Researcher: How does a binder grip a helical surface where carboxylates lie among small polar and aliphatic side chains? That is the problem posed by this site on a hemerythrin domain-containing protein from Lacisediminimonas.

The target: MPKHPSPHATSEIMRTLDEDHDKILALFDEFERIRHHADDETLQTLVETACTELIIHAQVEEEFFYPALMEALGSTDPIEEALVEHNVARQLIGELESMQPGDHCYSARFHVLGQYVRHHIDEERRRIFPQLPGAELDAGALAADLRHRRDALRGEFGLPDSGYEEEFGQRKGQLNSLLRH

The starting minibinder: RFFFLFDPDDPDDPRGRMRRRRIEAIETLRERLRKRGESSGKSEIVAEAIERYERDGNAAYLIELVRLIEKLKR

The predicted pose of the binder on its target:
Amino acid sequence: MPKHPSPHATSEIMRTLDEDHDKILALFDEFERIRHHADDETLQTLVETACTELIIHAQVEEEFFYPALMEALGSTDPIEEALVEHNVARQLIGELESMQPGDHCYSARFHVLGQYVRHHIDEERRRIFPQLPGAELDAGALAADLRHRRDALRGEFGLPDSGYEEEFGQRKGQLNSLLRH
Amino acid sequence: RFFFLFDPDDPDDPRGRMRRRRIEAIETLRERLRKRGESSGKSEIVAEAIERYERDGNAAYLIELVRLIEKLKR
């Protein structure tokens, strides 16, 4: 095994995490677009889905990504700050889980969670991801562990385990047909 | 240890509550969209959109389902 990860394996780690990041941010963006006019059921579905995706993503990072980085690079300020940010996010998610739309500050709590999550993702991309090429990691094994754990957690949280993923091209045709009618 | 309200060893594990809450919200949306789809004559499009979201749980499909809800409002 090489001591330094290949550029392709390092890119696979970042792509795996960024797939989750992009989905989560898109859910927060959609909530902000509709929060003042959507019905409670729509808002609740967005909030519950985003919170579930966040919990899964955070757990995968805590079990595999951050420990691998800490072993290779040591505990650094960006990694320690990211762990604290995960704690804050979990606290807000726990509060939302015990609430319903219409409860005092429900939408405000999700809004604040979204601001915190966006900050966290931006900092991770800016300060942590650039350290990966120089880290002494088995990047292929790490990428596989991230994906396997994510799939297992999706099952545990009751999200569909369809394996349906848009690779290239096919997704747009199906969705565009639905939207044009 | 994080300030984590979700403990898998707790018999009242919030994962089960999160799963139930999400499923309940989806079922409520399904019934609302079925009614709107029938009144607008677009029940097949609605059924297909709901099926895609339920099959994948994919954020993009949820966002497009939300957009369909807006188009069906009067």

Modeller: It has to cover the nonpolar patches while giving nearby charges partners or access to water. All structures and binding effects here are computed, not measured. Each trial edits the template, the best binder so far.

Researcher: What happens with Arg21 to Met and Ile45 to Leu?

Modeller: Predicted binding is weaker. Arg21, in the binder's first helix, forms a salt bridge with target Glu48 and hydrogen bonds to the backbone of Glu97 and Met99. Methionine can do neither, a likely cost, while binder Ile45 has no stable contact to lose. The variant has no reliable placement, and the template stays.

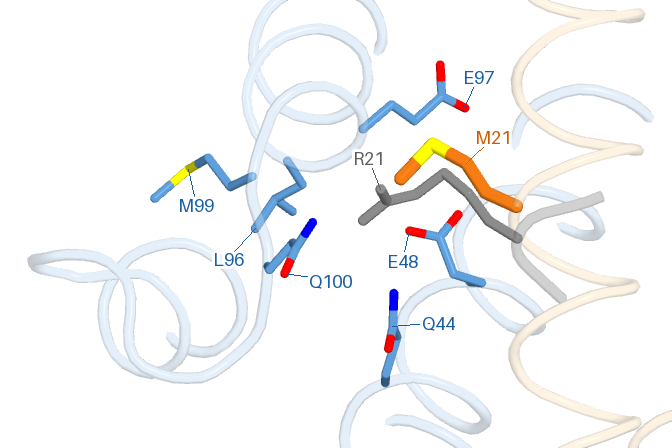
Arg21 to Met near target Glu48, Glu97 and Met99, with the old side chain gray, the new one orange and target residues blue. Each close-up shows one of several predicted models, with close polar atoms joined by dashes; the text follows the consensus of the predictions, so the two can differ.

Researcher: Arg55 to Met with Gly57 to Val?

Modeller: The pair is predicted to be harmful and is dropped. Both binder residues only graze the target around Pro160, so their contacts explain little, and the new pose is uncertain. Valine may strain a loop that suits glycine.

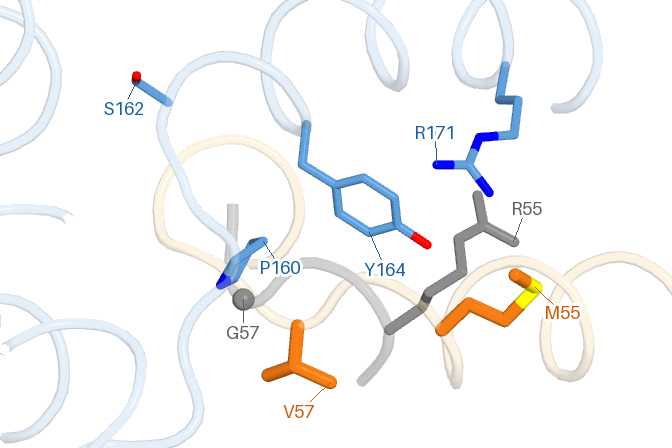
Arg55 to Met and Gly57 to Val near target Pro160 and Tyr164.

Researcher: Phe6 to Val and Met18 to Ser?

Modeller: This is a much poorer predicted binder, with no dependable pose. The template keeps Met18, which lies against target Cys51 and Glu97, where a small polar serine would probably leave a gap. Binder Phe6 has no consistent contact, but its edit may also matter.

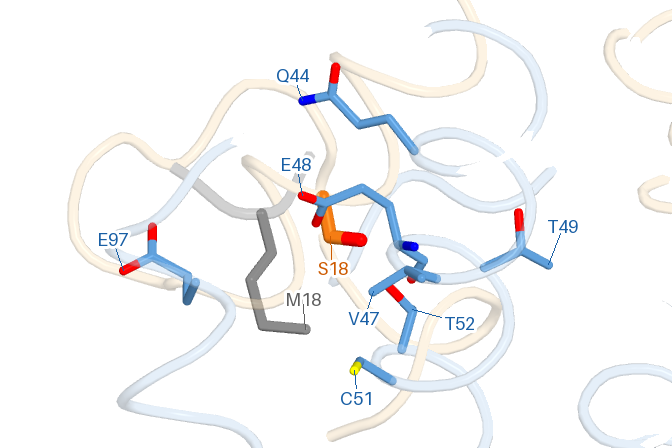
Met18 to Ser, overlaid on the template's pose, near target Cys51 and Glu97.

Researcher: Ala25 to Ile, alone?

Modeller: It is predicted to diminish binding sharply, and is not kept. Ala25 sits on the first helix against target Gln44 and Thr45. The variant cannot be placed with confidence, but a branched side chain plausibly crowds that spot.

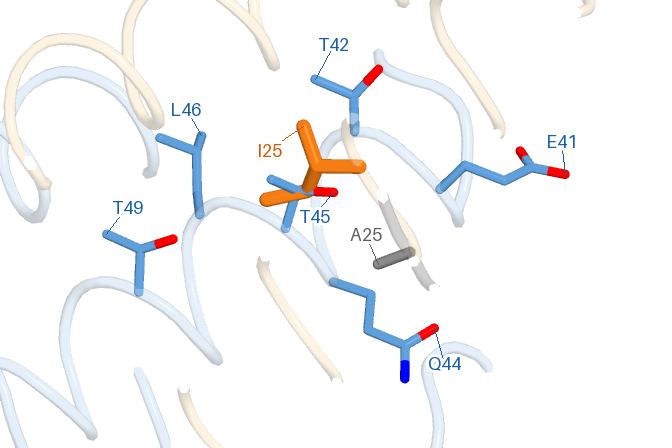
Ala25 to Ile, overlaid on the template's pose, near target Gln44 and Thr45.

Researcher: And Ala25 to Asp?

Modeller: Predicted binding is again far weaker and the pose unresolved, so alanine stays. Aspartate adds both bulk and a negative charge near target Glu41 and Glu48. Together, the two substitutions suggest there is little room here.

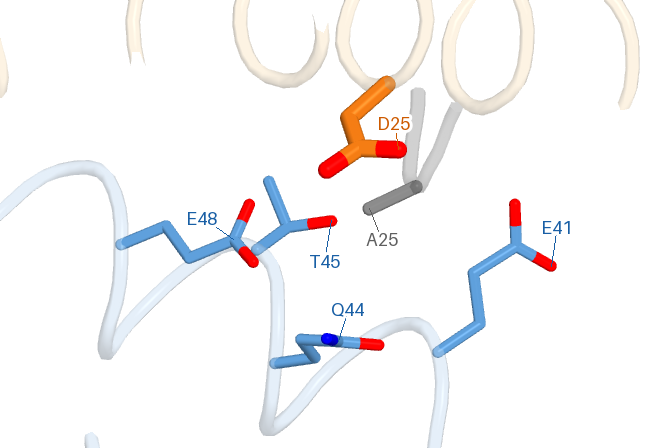
Ala25 to Asp near target Glu41, Gln44, Thr45 and Glu48.

Researcher: Phe2 to Gly with Arg21 to Lys?

Modeller: These are predicted to boost binding greatly, and both enter the template. Lys21 keeps the salt bridge to target Glu48 and hydrogen bonds to the backbone of Leu96 as well as Glu97 and Met99, so its ammonium group seems well matched to those carbonyls. Gly2 gives up the packing on target Leu83, while binder Arg67 and Leu68 gain contacts among target Leu175, Leu178 and Leu179. Neither edit can be credited alone.

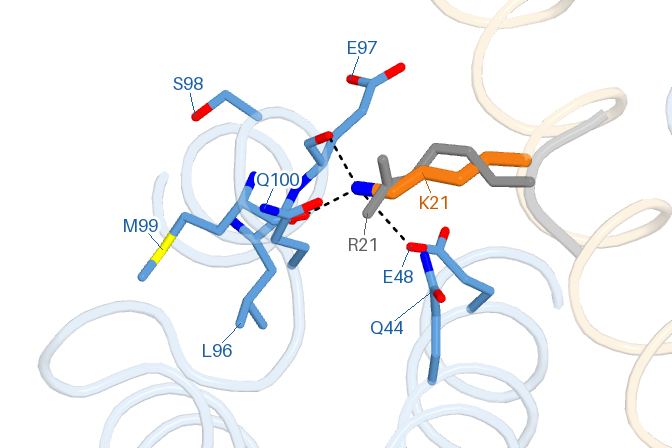
Arg21 to Lys near target Glu48, Leu96, Glu97 and Met99.

Researcher: Arg19 to Tyr and Glu70 to Asp?

Modeller: The result is a poorer predicted binder, so neither is adopted. Binder position 19 trades packing on target Phe157 for Gly158, perhaps a less useful surface. Asp70, in the third helix, retains the salt bridge to target Arg33 and adds a hydrogen bond to His37, so its contacts don't explain the decline.

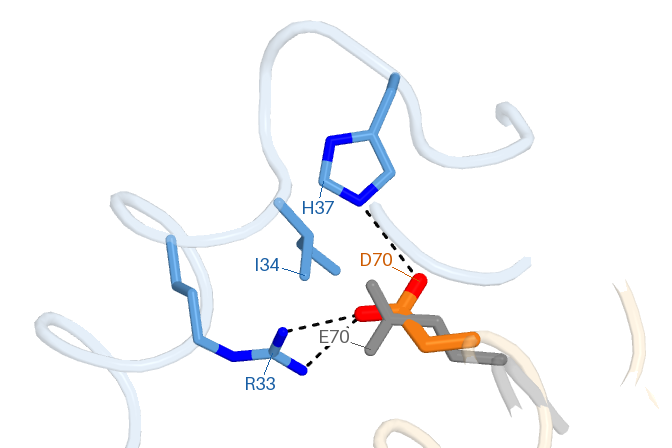
Glu70 to Asp near target Arg33 and His37.

Researcher: Leu29 to Phe with Arg36 to Asp?

Modeller: Predicted binding is stronger, and both are carried forward. Leu29 rests on target Thr45, whereas the broader ring also covers Thr42, probably burying more surface. Binder position 36 has no lasting contact either way, though its charge reversal could contribute. Elsewhere, binder Lys73 gains a salt bridge to target Asp39, while Ala25 and Arg67 lose some packing.

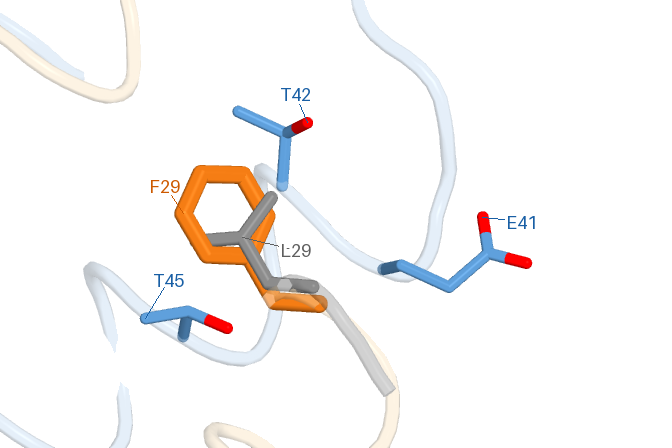
Leu29 to Phe near target Thr42 and Thr45.

Researcher: Ile45 to Phe and Lys73 to Tyr?

Modeller: They are predicted to be very harmful, leaving the template unchanged. Binder Ile45 now touches target Leu178, and a ring may fit badly there. Tyrosine also cannot replace Lys73's salt bridge to Asp39. Without a trustworthy pose, either explanation remains tentative.

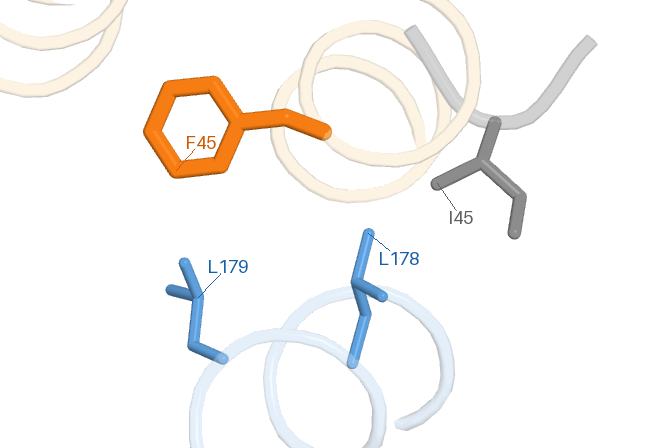
Ile45 to Phe, overlaid on the template's pose, near target Leu178 and Leu179.

Researcher: Phe6 to Ala with Leu68 to Val?

Modeller: Predicted binding is much weaker, and the pair is discarded. Binder Phe6 by now leans on target Ile55, a contact that alanine loses. Binder position 68 shifts from target Leu178 and Leu179 to Leu175 and Leu179. Both edits remove nonpolar bulk, which may loosen the packing.

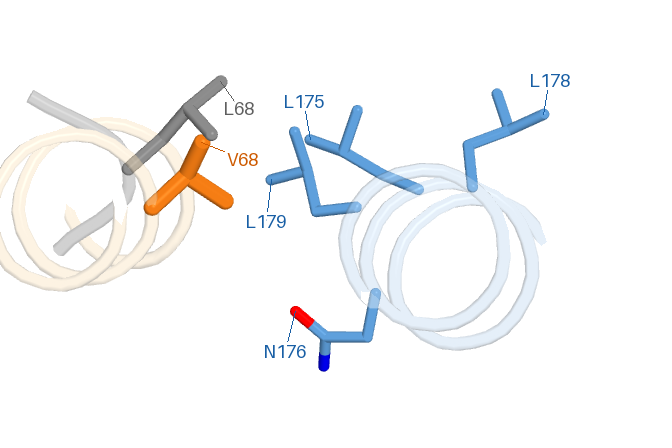
Leu68 to Val near target Leu175, Leu178 and Leu179.

Researcher: Asp56 to Thr?

Modeller: That edit is predicted to be helpful and joins the template. Asp56, in the second helix, lies against target Glu165, so removing its charge may relieve repulsion. Thr56 instead makes a backbone hydrogen bond with target Arg154. Binder Phe6 gains packing on target Glu156 and Met18 on Ile93, although Arg15 loses its salt bridge to Glu156.

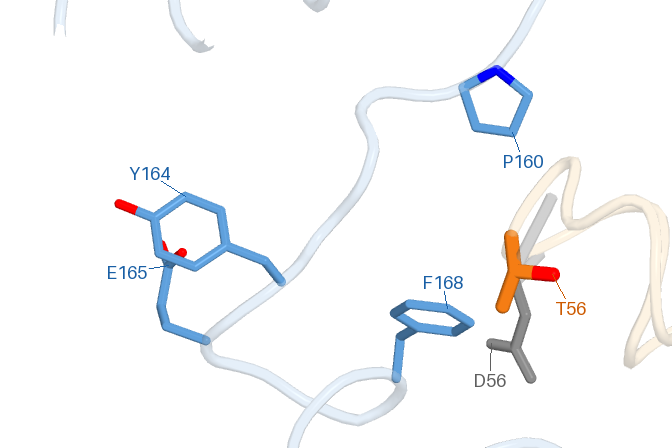
Asp56 to Thr near target Pro160, Tyr164 and Glu165.

Researcher: Phe29 to Trp and Arg55 to Lys?

Modeller: Together they are predicted to diminish binding, and are set aside. Trp29 adds packing on target Glu41 and a hydrogen bond to Thr42, while Lys55 still only skims the target. However, binder Arg22 loses contact with target Thr49, and the Thr56 bond to Arg154 disappears. Local gains may be offset across the interface.

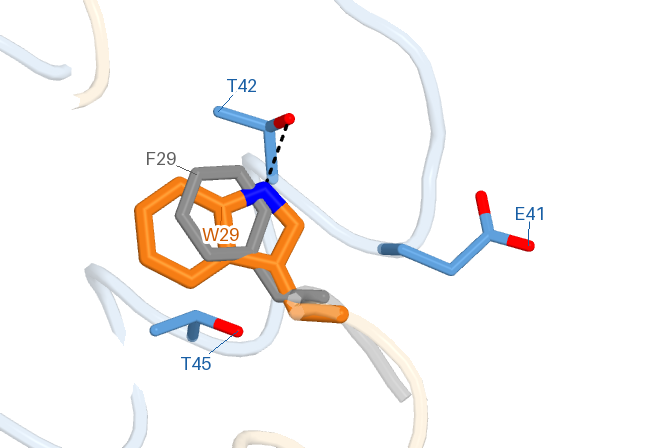
Phe29 to Trp near target Glu41, Thr42 and Thr45.

Researcher: Arg17 to Tyr with Lys21 to Leu?

Modeller: This variant is a far poorer predicted binder, so the template stands. Both new side chains still touch the target, but the salt bridges to its Glu97 and Glu48 vanish, along with Lys21's hydrogen bonds to the backbone. Covering carboxylates without pairing their charge is probably costly.

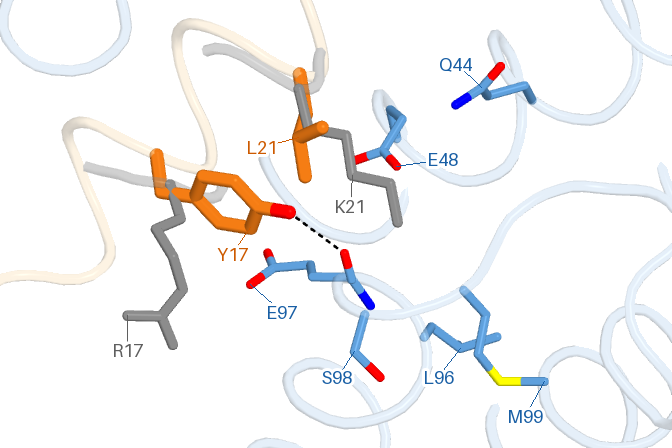
Lys21 to Leu and Arg17 to Tyr near target Glu48 and Glu97.

Researcher: Glu70 to Lys?

Modeller: Predicted binding becomes far weaker, and glutamate is retained. Glu70 pairs with target Arg33 and hydrogen bonds to His37, despite having Glu30 nearby. Lysine loses both partners and settles against Asp39, plausibly repelled by the arginine. The binder shifts, costing Arg17 its salt bridge and Met18 its packing on target Cys51 and Ile55.

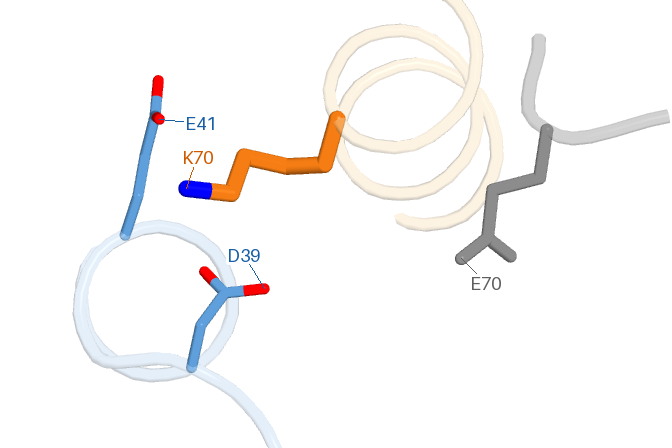
Glu70 to Lys, with the template overlaid on the new pose, near target Asp39 and Glu41.

Researcher: Arg32 to Tyr and Leu62 to Arg?

Modeller: The combination is predicted to be severely harmful and is not taken up. Arg32 bridges target Asp39 and Glu41, whereas tyrosine finds no regular partner. Leu62 nestles against target Thr45 and Thr49, a spot likely ill suited to a long, charged side chain. The binder docks differently, with Arg62 over at target Glu156 and Phe157.

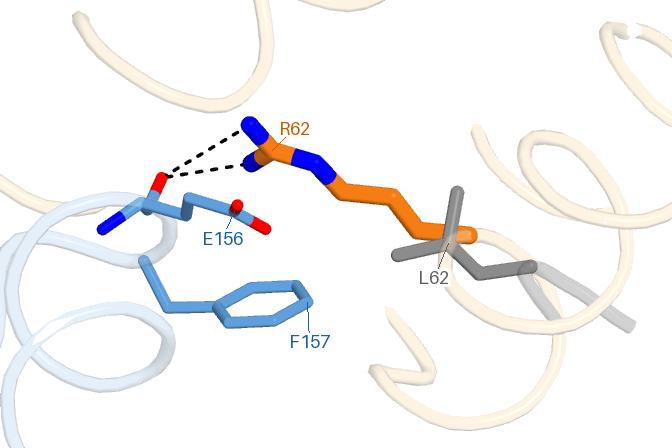
Leu62 to Arg, with the template overlaid on the new pose, near target Glu156 and Phe157.

Researcher: Which design comes out best overall?

Modeller: The one combining Phe2 to Gly, Arg21 to Lys, Leu29 to Phe, Arg36 to Asp and Asp56 to Thr. Its predicted binding is far stronger than the starting design's, and its interface is modelled with confidence.

Its sequence: RGFFLFDPDDPDDPRGRMRRKRIEAIETFRERLRKDGESSGKSEIVAEAIERYERTGNAAYLIELVRLIEKLKR

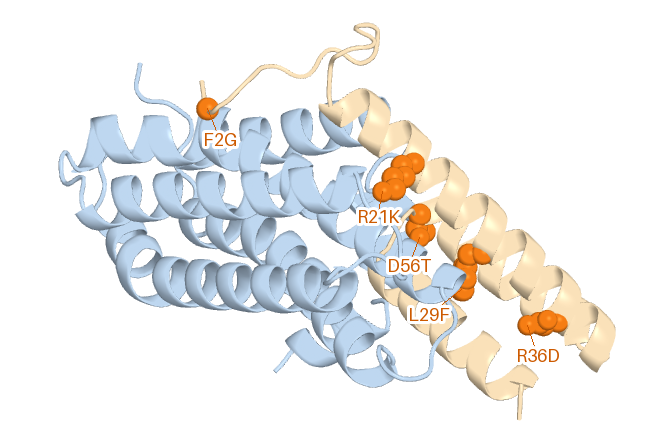
The final complex, with the target pale blue, the binder pale orange and side chains that differ from the start as orange spheres.

Researcher: So what does this target want from a binder?

Modeller: The predictions favor positive side chains facing its acids: binder Lys21 at target Glu48 and the nearby backbone, Arg17 at Glu97, Arg32 at Asp39 and Glu41, and Lys73 at Asp39. Target Arg33 calls for the opposite charge, supplied by Glu70.

Between the charges, they favor fitted nonpolar groups: binder Met18 on target Cys51, Ile55 and Ile93, Phe29 and Leu62 on the threonines, and Phe6 by Phe157. Many of these preferences come from paired edits and are less certain. Single edits give the clearest predicted advice: keep binder position 25 small, prefer threonine to aspartate at 56, and avoid a positive charge at 70.